User: The target is bacterial ammonia monooxygenase: MSKLLRIENNDGDTVGYMYFCPGCKSHHAPYIRPYKSPNGASWDFNGNEVKPTFSPSILTRVERSDGKLMVCHSFVTDGNIQYLDDCTHKLAGQTVPIPESD

The starting nanobody, numbered sequentially like the target, is: DVQLVESGGGLVQPGGSLRLSCVASGFTLSSNAMGWVRQAPGKGLEWVSEISRDGNTAYADSVKGRFAISRDNAKNTLYLQMNRLKPEDTAVYYCARGEDVRRSIEFAGQGTQVTVSS

A model of the two together, with the target as the first chain:
């Protein structure tokens, strides 16, 4: 019954969240300030796990085995995923709600 | 298409075993650190196990000696053998990719439910 899954560190702090992306059919995992992933990425979070907003946009790039690039680029605002046109999947340019999981 | 698809979950009695599979599509599994994380009801994600690019494995203390991570590079598939399962192992299990899956998850699959109940 939640759009987000909490990522916690050993001290029990929430350092980030996982959410399901219908465009990628996978979960993305933005880390929230003041915490950073090992590669330095971090997002502002509005504190609302029911209608989450992350800033700035969330960009995932994966080099495929054929050498082509998979791109998922979106704004997550008020619990919706607003895909940008540079996405390589079928939901490019569309806005969809983050699916809830129980 | 880049995907991780978990399977092999189910309902099992305490003391039982399950083997989880995670098929990677669109990228080479052995070129990345891969791992398993899980979410028990009402809890945050817990790191379970990791296998490095070089094949080195690591486990959370709660599963050490009971779970074994492995991969089959020819099938582009990650496995988690889970033995002597306990009710506390009940969770959704996710296959995850990242530079260091313990600390940073790049993305994870849809998950597979494991329920350990008498």
């Amino acid at each position: 019954m939640s759009k987000l899954l909490r990522i916690e560190n050993n001290d029990g702090d929430t350092v980030g969240y996982m959410y399901f992306c219908p465009g990628c059919k996978s979960h993305h995992a933005p880390y929230i300030r003041p915490y950073k992933s090992p590669n330095g990425a971090s997002w502002d979070f509005n504190g609302n796990e029911v209608k989450p907003t992350f800033s700035p946009s969330i960009l995932t790039r994966v080099e495929r085995s054929d050498g082509k690039l998979m791109v998922c680029h979106s704004f997550v605002t008020d619990g919706n995923i607003q895909y940008l046109d540079d996405c390589t999947h079928k939901l490019a340019g569309q806005t969809v709600p983050i699916p809830e999981s129980d | 298409d880049v995907q991780l698809v978990e399977s092999g979950g189910g309902l099992v009695q305490p003391g039982g075993s399950l083997r989880l599979s995670c098929v990677a599509s669109g990228f080479t599994l052995s070129s990345n650190a891969m791992g398993w994380v899980r979410q028990a009801p009402g809890k945050g994600l817990e790191w379970v196990s990791e296998i490095s690019r070089d094949g080195n494995t690591a486990y959370a203390d709660s599963v050490k000696g009971r779970f074994a991570i492995s991969r089959d590079n020819a099938k582009n598939t990650l496995y988690l053998q889970m033995n002597r399962l306990k009710p506390e192992d009940t969770a959704v299990y996710y296959c995850a990719r990242g530079e260091d899956v313990r600390r940073s998850i790049e993305f994870a699959g849809q998950g597979t439910q494991v329920t350990v109940s008498s």

Expert: Every structure and outcome here comes from comparing computed models, not from measurement.

User: What does F27W/T28R/I105L/F107I do to predicted affinity?

Expert: It reduces it, so the starting nanobody remains the working design. Originally, binder Ile105 rests against target Met18 and Ala29, and binder Phe107 against target Val62, while the binder's Phe27 and Thr28 only graze the surface. The variant cannot be placed reliably, so its contacts are unknown and no single edit takes the blame.

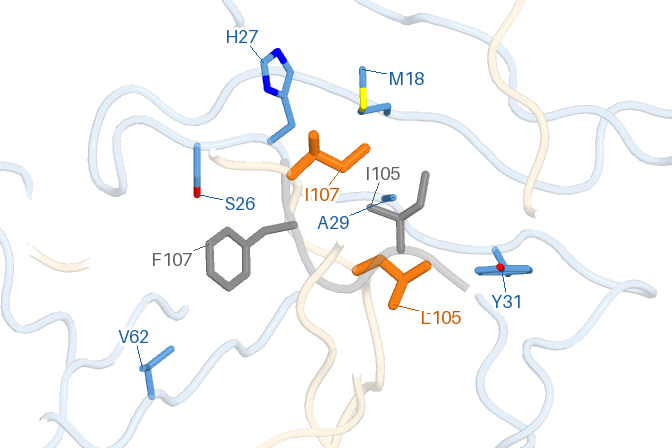
I105L/F107I near target Met18, Ala29 and Val62, with old side chains gray, new ones orange and target residues blue. Dashes in these pictures mark polar contacts in a single prediction; the description keeps to bonds found in a majority of the models.

User: Is F27D/T28R/S104T/F107Y predicted to be a stronger binder than the working design?

Expert: No, weaker. It alters binder Ser104, which lies against the target loop at Ser37 and Pro38, and adds a hydroxyl to the ring that meets target Val62. Either might disturb the fit, but there is no dependable model of the complex to tell.

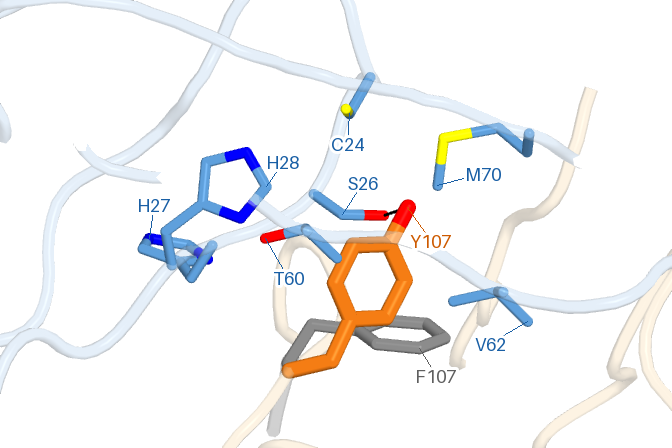
F107Y beside target Ser26, His28, Val62 and Met70.

User: Does the modelled nanobody bind better with S104G?

Expert: No, about the same, and the edit is not kept. Glycine gives up serine's packing against target Ser37 and Pro38 and merely brushes Tyr31 and Pro38. The serine side chain seems to contribute little in this setting.

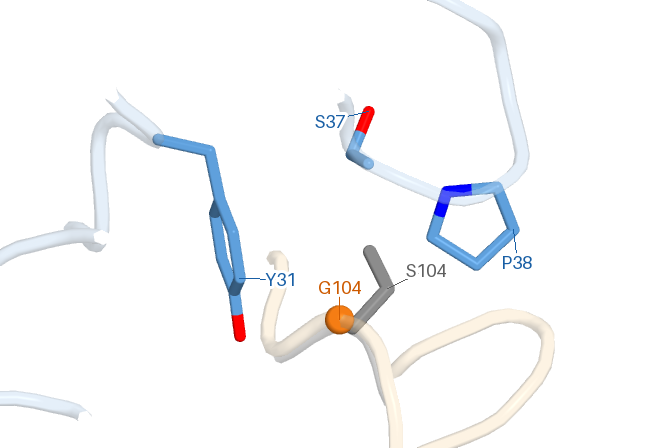
S104G beside target Tyr31, Ser37 and Pro38.

User: How does G26S/F27S/S104W/E106S affect affinity?

Expert: It sharply reduces predicted affinity. In the working design, binder Gly26 makes a backbone hydrogen bond with target Ser65, and binder Glu106 makes only glancing contact. A bulky tryptophan might crowd the target's Ser37 and Pro38, but with four edits and an uncertain placement, that is conjecture.

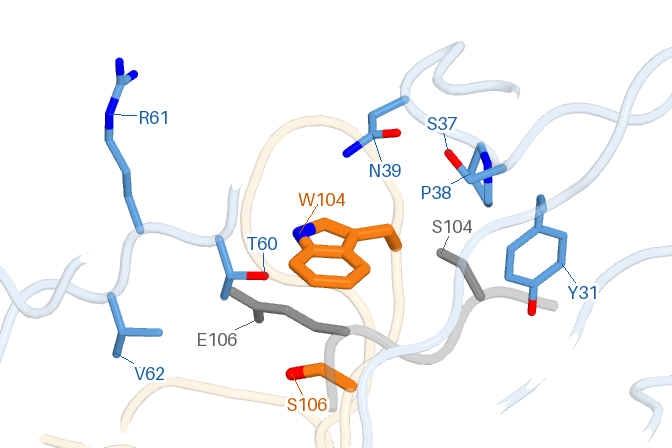
S104W/E106S laid onto the working design's pose, near target Tyr31, Ser37, Pro38 and Val62.

User: Is the S104L/I105Y/E106P/F107Y variant expected to be stronger?

Expert: No, far weaker. It rewrites four consecutive residues of the binder's CDR3 loop, which normally meet target Ser37, Pro38, Met18, Ala29 and Val62. Proline restricts the backbone and removes an amide hydrogen, which could matter, but no trustworthy arrangement emerges to show the cause.

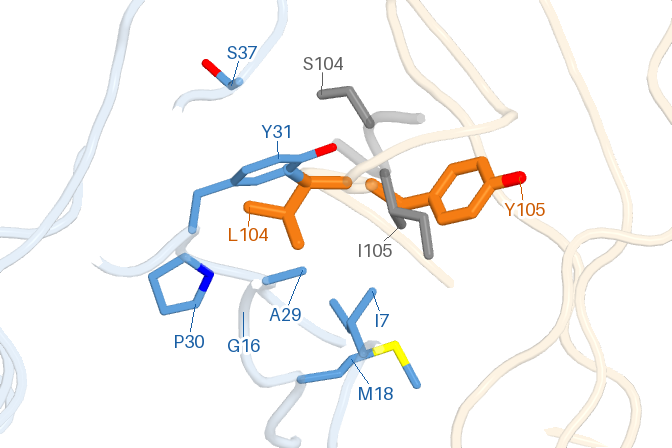
S104L/I105Y near target Ile7, Met18, Ala29 and Tyr31.

User: Does F107I alone give better binding?

Expert: No, predicted binding is worse. Isoleucine is still hydrophobic, but it branches close to the backbone and may not reproduce phenylalanine's fit against target Val62. Where it would sit is unresolved.

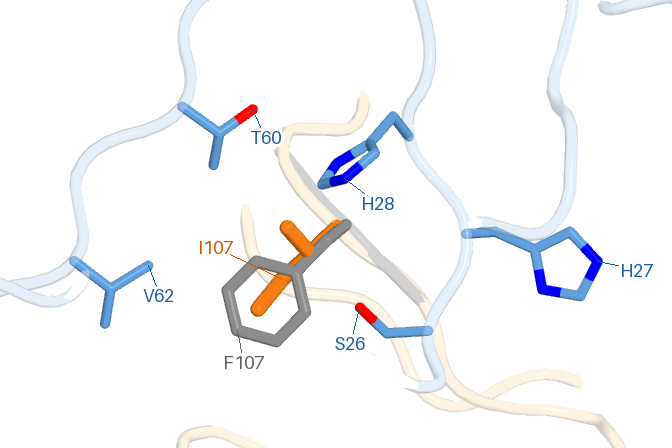
F107I beside target Ser26, His28 and Val62.

User: What happens to computed affinity with G26S/I105V/E106F/F107H?

Expert: It falls. Valine shortens the side chain that reaches target Met18 and Ala29, and histidine offers target Val62 a more polar ring. Poorer hydrophobic packing is plausible, although the edits are not separated and the variant's position is uncertain.

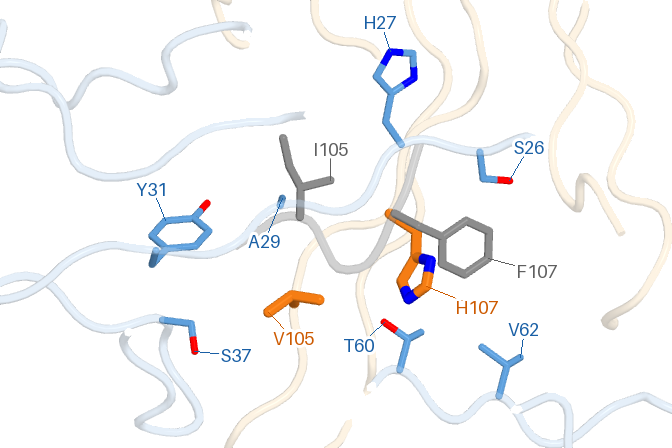
I105V/F107H laid onto the working design's pose, near target Ala29, Tyr31 and Val62.

User: Is the F107L variant stronger than the working design?

Expert: No, it is predicted to be weaker, with no reliable binding geometry. Like isoleucine, leucine fails to stand in for the ring against target Val62, suggesting that hydrophobicity alone is insufficient in this design.

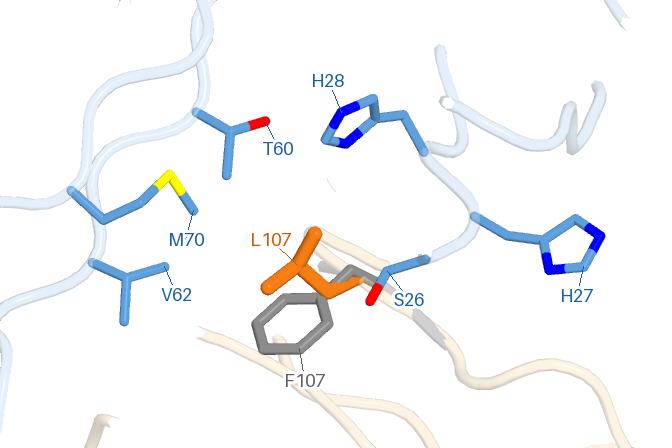
F107L beside target Ser26, Val62 and Met70.

User: Does the nanobody bind better with N32G/S104G/E106D/F107Y?

Expert: No, worse in the prediction, so the starting sequence stays. Binder Asn32 has no consistent target contact, and S104G alone is neutral. Suspicion falls partly on the altered ring facing target Val62, but the new contacts cannot be established.

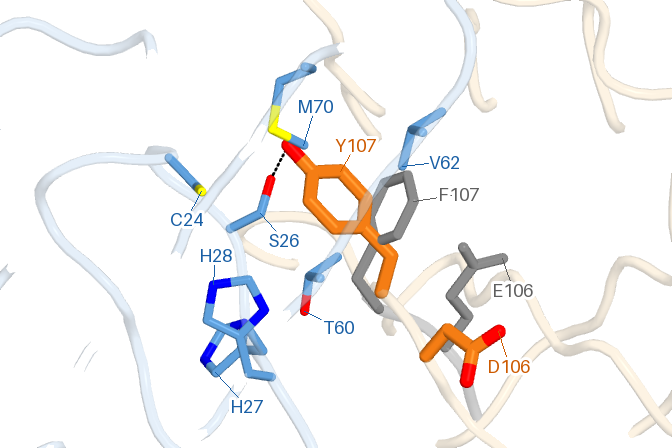
E106D/F107Y near target Ser26, His27, His28 and Val62.

User: What does S104L do to predicted affinity?

Expert: It leaves it about the same, and serine stays. Leucine keeps the contacts with target Ser37 and Pro38 and also reaches Tyr31, but that extra packing brings no evident benefit.

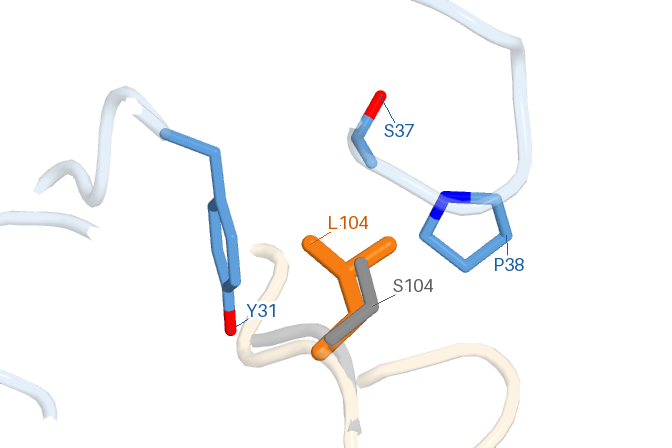
S104L beside target Tyr31, Ser37 and Pro38.

User: Is the I105Y variant a stronger binder?

Expert: Yes, it is predicted to be stronger and becomes the working design. Tyrosine retains the packing against target Met18 and Ala29 and the backbone hydrogen bond to Tyr31, while its longer side chain reaches target Ile7. Covering more of this hydrophobic patch may explain the gain.

Its neighbours adjust too. Binder Ser104 now leans on target Tyr31 and hydrogen-bonds to the backbone of target Lys36, and binder Glu106 pairs backbones with target Ala29. Binder Arg103 loses its backbone bond to target Tyr31.

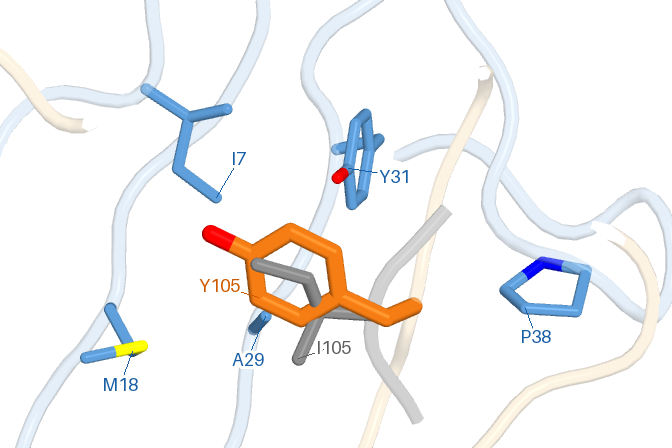
I105Y among target Ile7, Met18, Ala29 and Tyr31.

User: Does this new working design bind better with S104G?

Expert: No, predicted binding is far worse, so serine stays. Glycine removes the side chain that now touches target Tyr31, Ser37 and Pro38 and bonds to Lys36, and the complex no longer settles convincingly. The same edit is neutral beside binder Ile105, so the loop may need serine's support when it carries Tyr105.

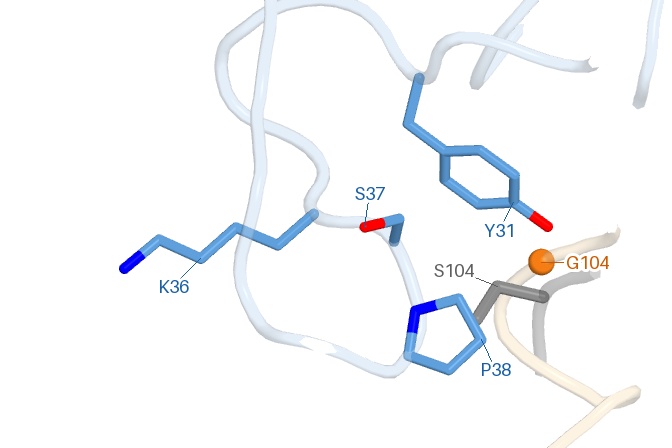
S104G beside target Tyr31, Lys36, Ser37 and Pro38.

User: What does G26A do to affinity?

Expert: It raises predicted affinity and is carried forward. Alanine keeps glycine's backbone hydrogen bond with target Ser65, so local contacts don't explain the gain, though it may stiffen the loop.

Elsewhere, binder Arg97 bonds to the backbone of target Arg61, binder Asp100 meets target Pro38, and binder Arg103 regains its bond to target Tyr31. The hydrogen bonds from binder residues 104, 105 and 106 to target Lys36, Tyr31 and Ala29 disappear.

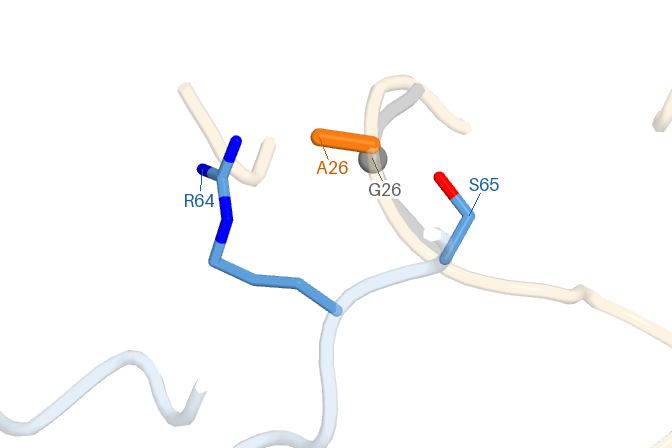
G26A beside target Arg64 and Ser65.

User: Is D100S/R103Y/S104G/Y105I expected to be stronger than the working design?

Expert: Yes, far stronger, and all four edits are kept. Binder Ser100 lets go of target Pro38, while binder Tyr103 and Gly104 only skim the region around target Tyr31 where their predecessors bonded or packed. The restored Ile105 still sits against target Met18 and Ala29 and recovers the backbone bond to Tyr31.

Further along, binder Phe107 moves from target Cys24 to Val62, and binder Ala108 and Gln110 pick up target Met18 and Phe20, respectively. Binder Phe27 and Arg97 lose their contacts with target Val62 and Arg61. The loop's end may seat better against the target's strands, but no individual edit can be credited.

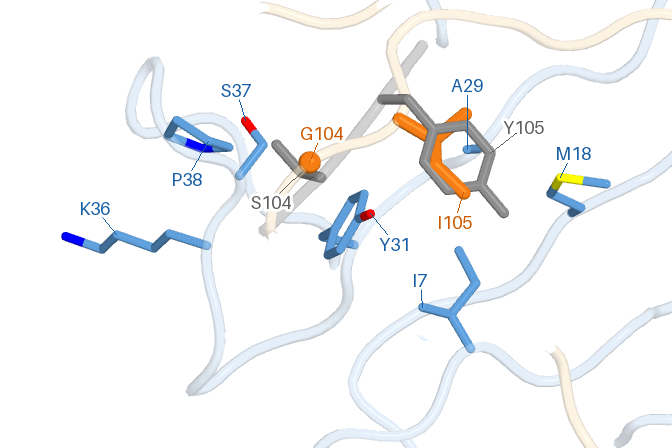
S104G/Y105I near target Met18, Ala29, Tyr31 and Pro38.

User: Does the nanobody bind better with L29I/D54S/R102L/F107Y?

Expert: No, modelled binding is far worse, and the edits are dropped. The first three positions have little or no target contact before or after. Binder Tyr107 leaves target Val62 for Ser26, His28 and Met70, hydrogen-bonding to Ser26, while binder Phe27 and Arg97 take over at Val62. Binder Ile105 loses target Met18, and binder Gln110 loses target Phe20. The hydroxyl may draw the loop away from useful packing, although F107Y is not tested alone.

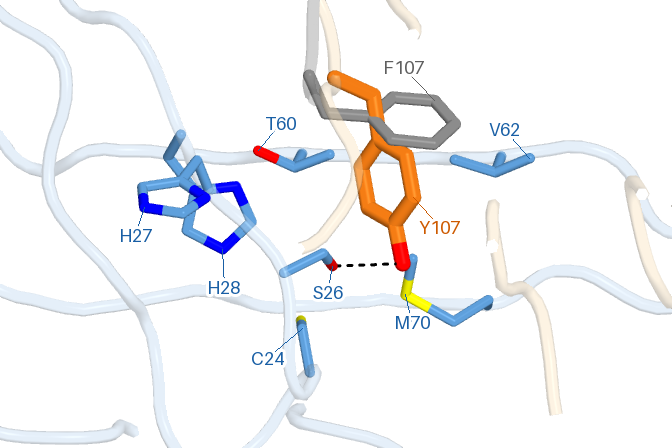
F107Y among target Ser26, His28, Val62 and Met70.

User: How does Y103F change computed affinity?

Expert: It leaves it essentially unchanged, so tyrosine stays. Phenylalanine settles against target Pro38, where tyrosine only brushes Tyr31, Ser37 and Pro38. The hydroxyl appears dispensable.

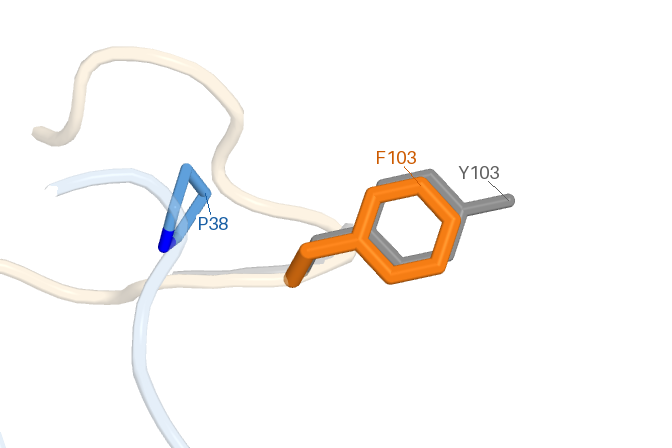
Y103F beside target Pro38.

User: Is F107L a stronger binder in the current background?

Expert: No, it is predicted to be equivalent and is not kept. Leucine lies against target Ser26 instead of Val62, which binder Phe27 and Arg97 now cover. That compensation may be why an edit that weakens the starting design is tolerated here. Unlike the variant containing Tyr107, this one also preserves the contacts with target Met18 and Phe20.

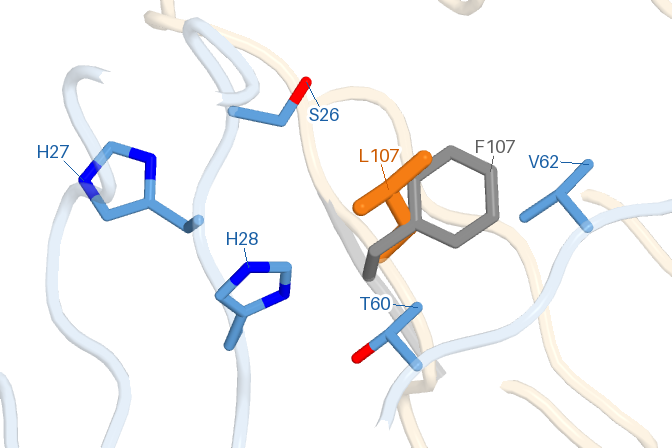
F107L beside target Ser26, His28 and Val62.

User: Does binding improve with A26K/Y103I/G104F/I105D?

Expert: No, it is predicted to be far worse, and the working design stands. Binder Asp105 hardly reaches target Ala29, losing isoleucine's packing and the backbone bond to target Tyr31. Binder Lys26 keeps the backbone pairing with target Ser65 but brings positive charge near target Arg64. Binder Ile103 and Phe104 find no lasting contact.

The nanobody shifts, and its Tyr94, Phe107 and Ala108 lose target Leu5, Val62 and Met18, respectively, though its Phe27 gains Val62. A carboxylate facing a hydrophobic patch and repulsion between like charges are both plausible causes.

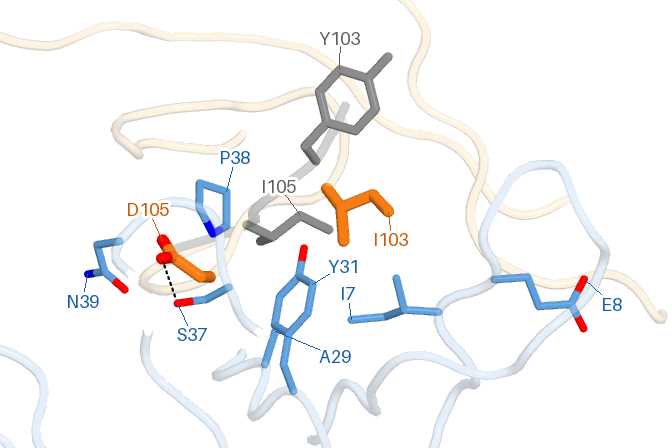
Y103I/I105D near target Ile7, Ala29, Tyr31 and Pro38.

User: Which design comes out best overall?

Expert: The one carrying G26A/D100S/R103Y/S104G, which has a confidently modelled interface and is predicted to bind far better than the start: DVQLVESGGGLVQPGGSLRLSCVASAFTLSSNAMGWVRQAPGKGLEWVSEISRDGNTAYADSVKGRFAISRDNAKNTLYLQMNRLKPEDTAVYYCARGESVRYGIEFAGQGTQVTVSS

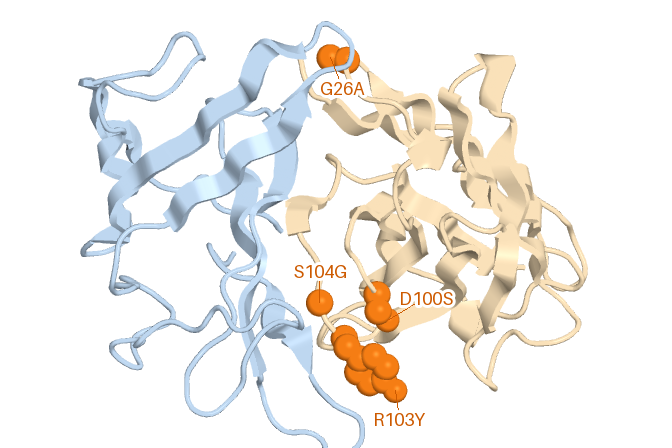
The final complex, with the target pale blue, the binder pale orange and side chains that differ from the start as orange spheres.

User: What does this target want from a binder?

Expert: The predictions favor hydrophobic packing across its strands, held in register by backbone hydrogen bonds. Binder Gln39, Leu45 and Tyr94 gather around target Leu5, with the latter two also meeting Met18. Binder Ala108 and Gly109 bond to target His27, and binder Gln110 rests on target Phe20. At the binder's tip, Asp1 forms a salt bridge with target Arg64, and Val2 touches target Val62 and Met70. None of these positions is varied, so their importance is inferred from contacts.

Among the edited binder positions, 105 favors a sizeable, largely nonpolar side chain against target Met18 and Ala29: tyrosine improves the start, while isoleucine serves in the best combination. Phenylalanine is the most dependable choice at 107, facing target Val62, with leucine tolerated only in the later background. Alanine is favored over glycine at 26, where the backbone meets target Ser65. Position 103 accepts tyrosine or phenylalanine, and glycine at 104 suits Ile105 but not Tyr105.

The predictions argue against isoleucine at 107 and, less directly because they come with other edits, against tyrosine at 107, aspartate at 105 and lysine at 26. They also favor judging CDR3 edits together, since the same substitution can be harmless beside one neighbour and costly beside another.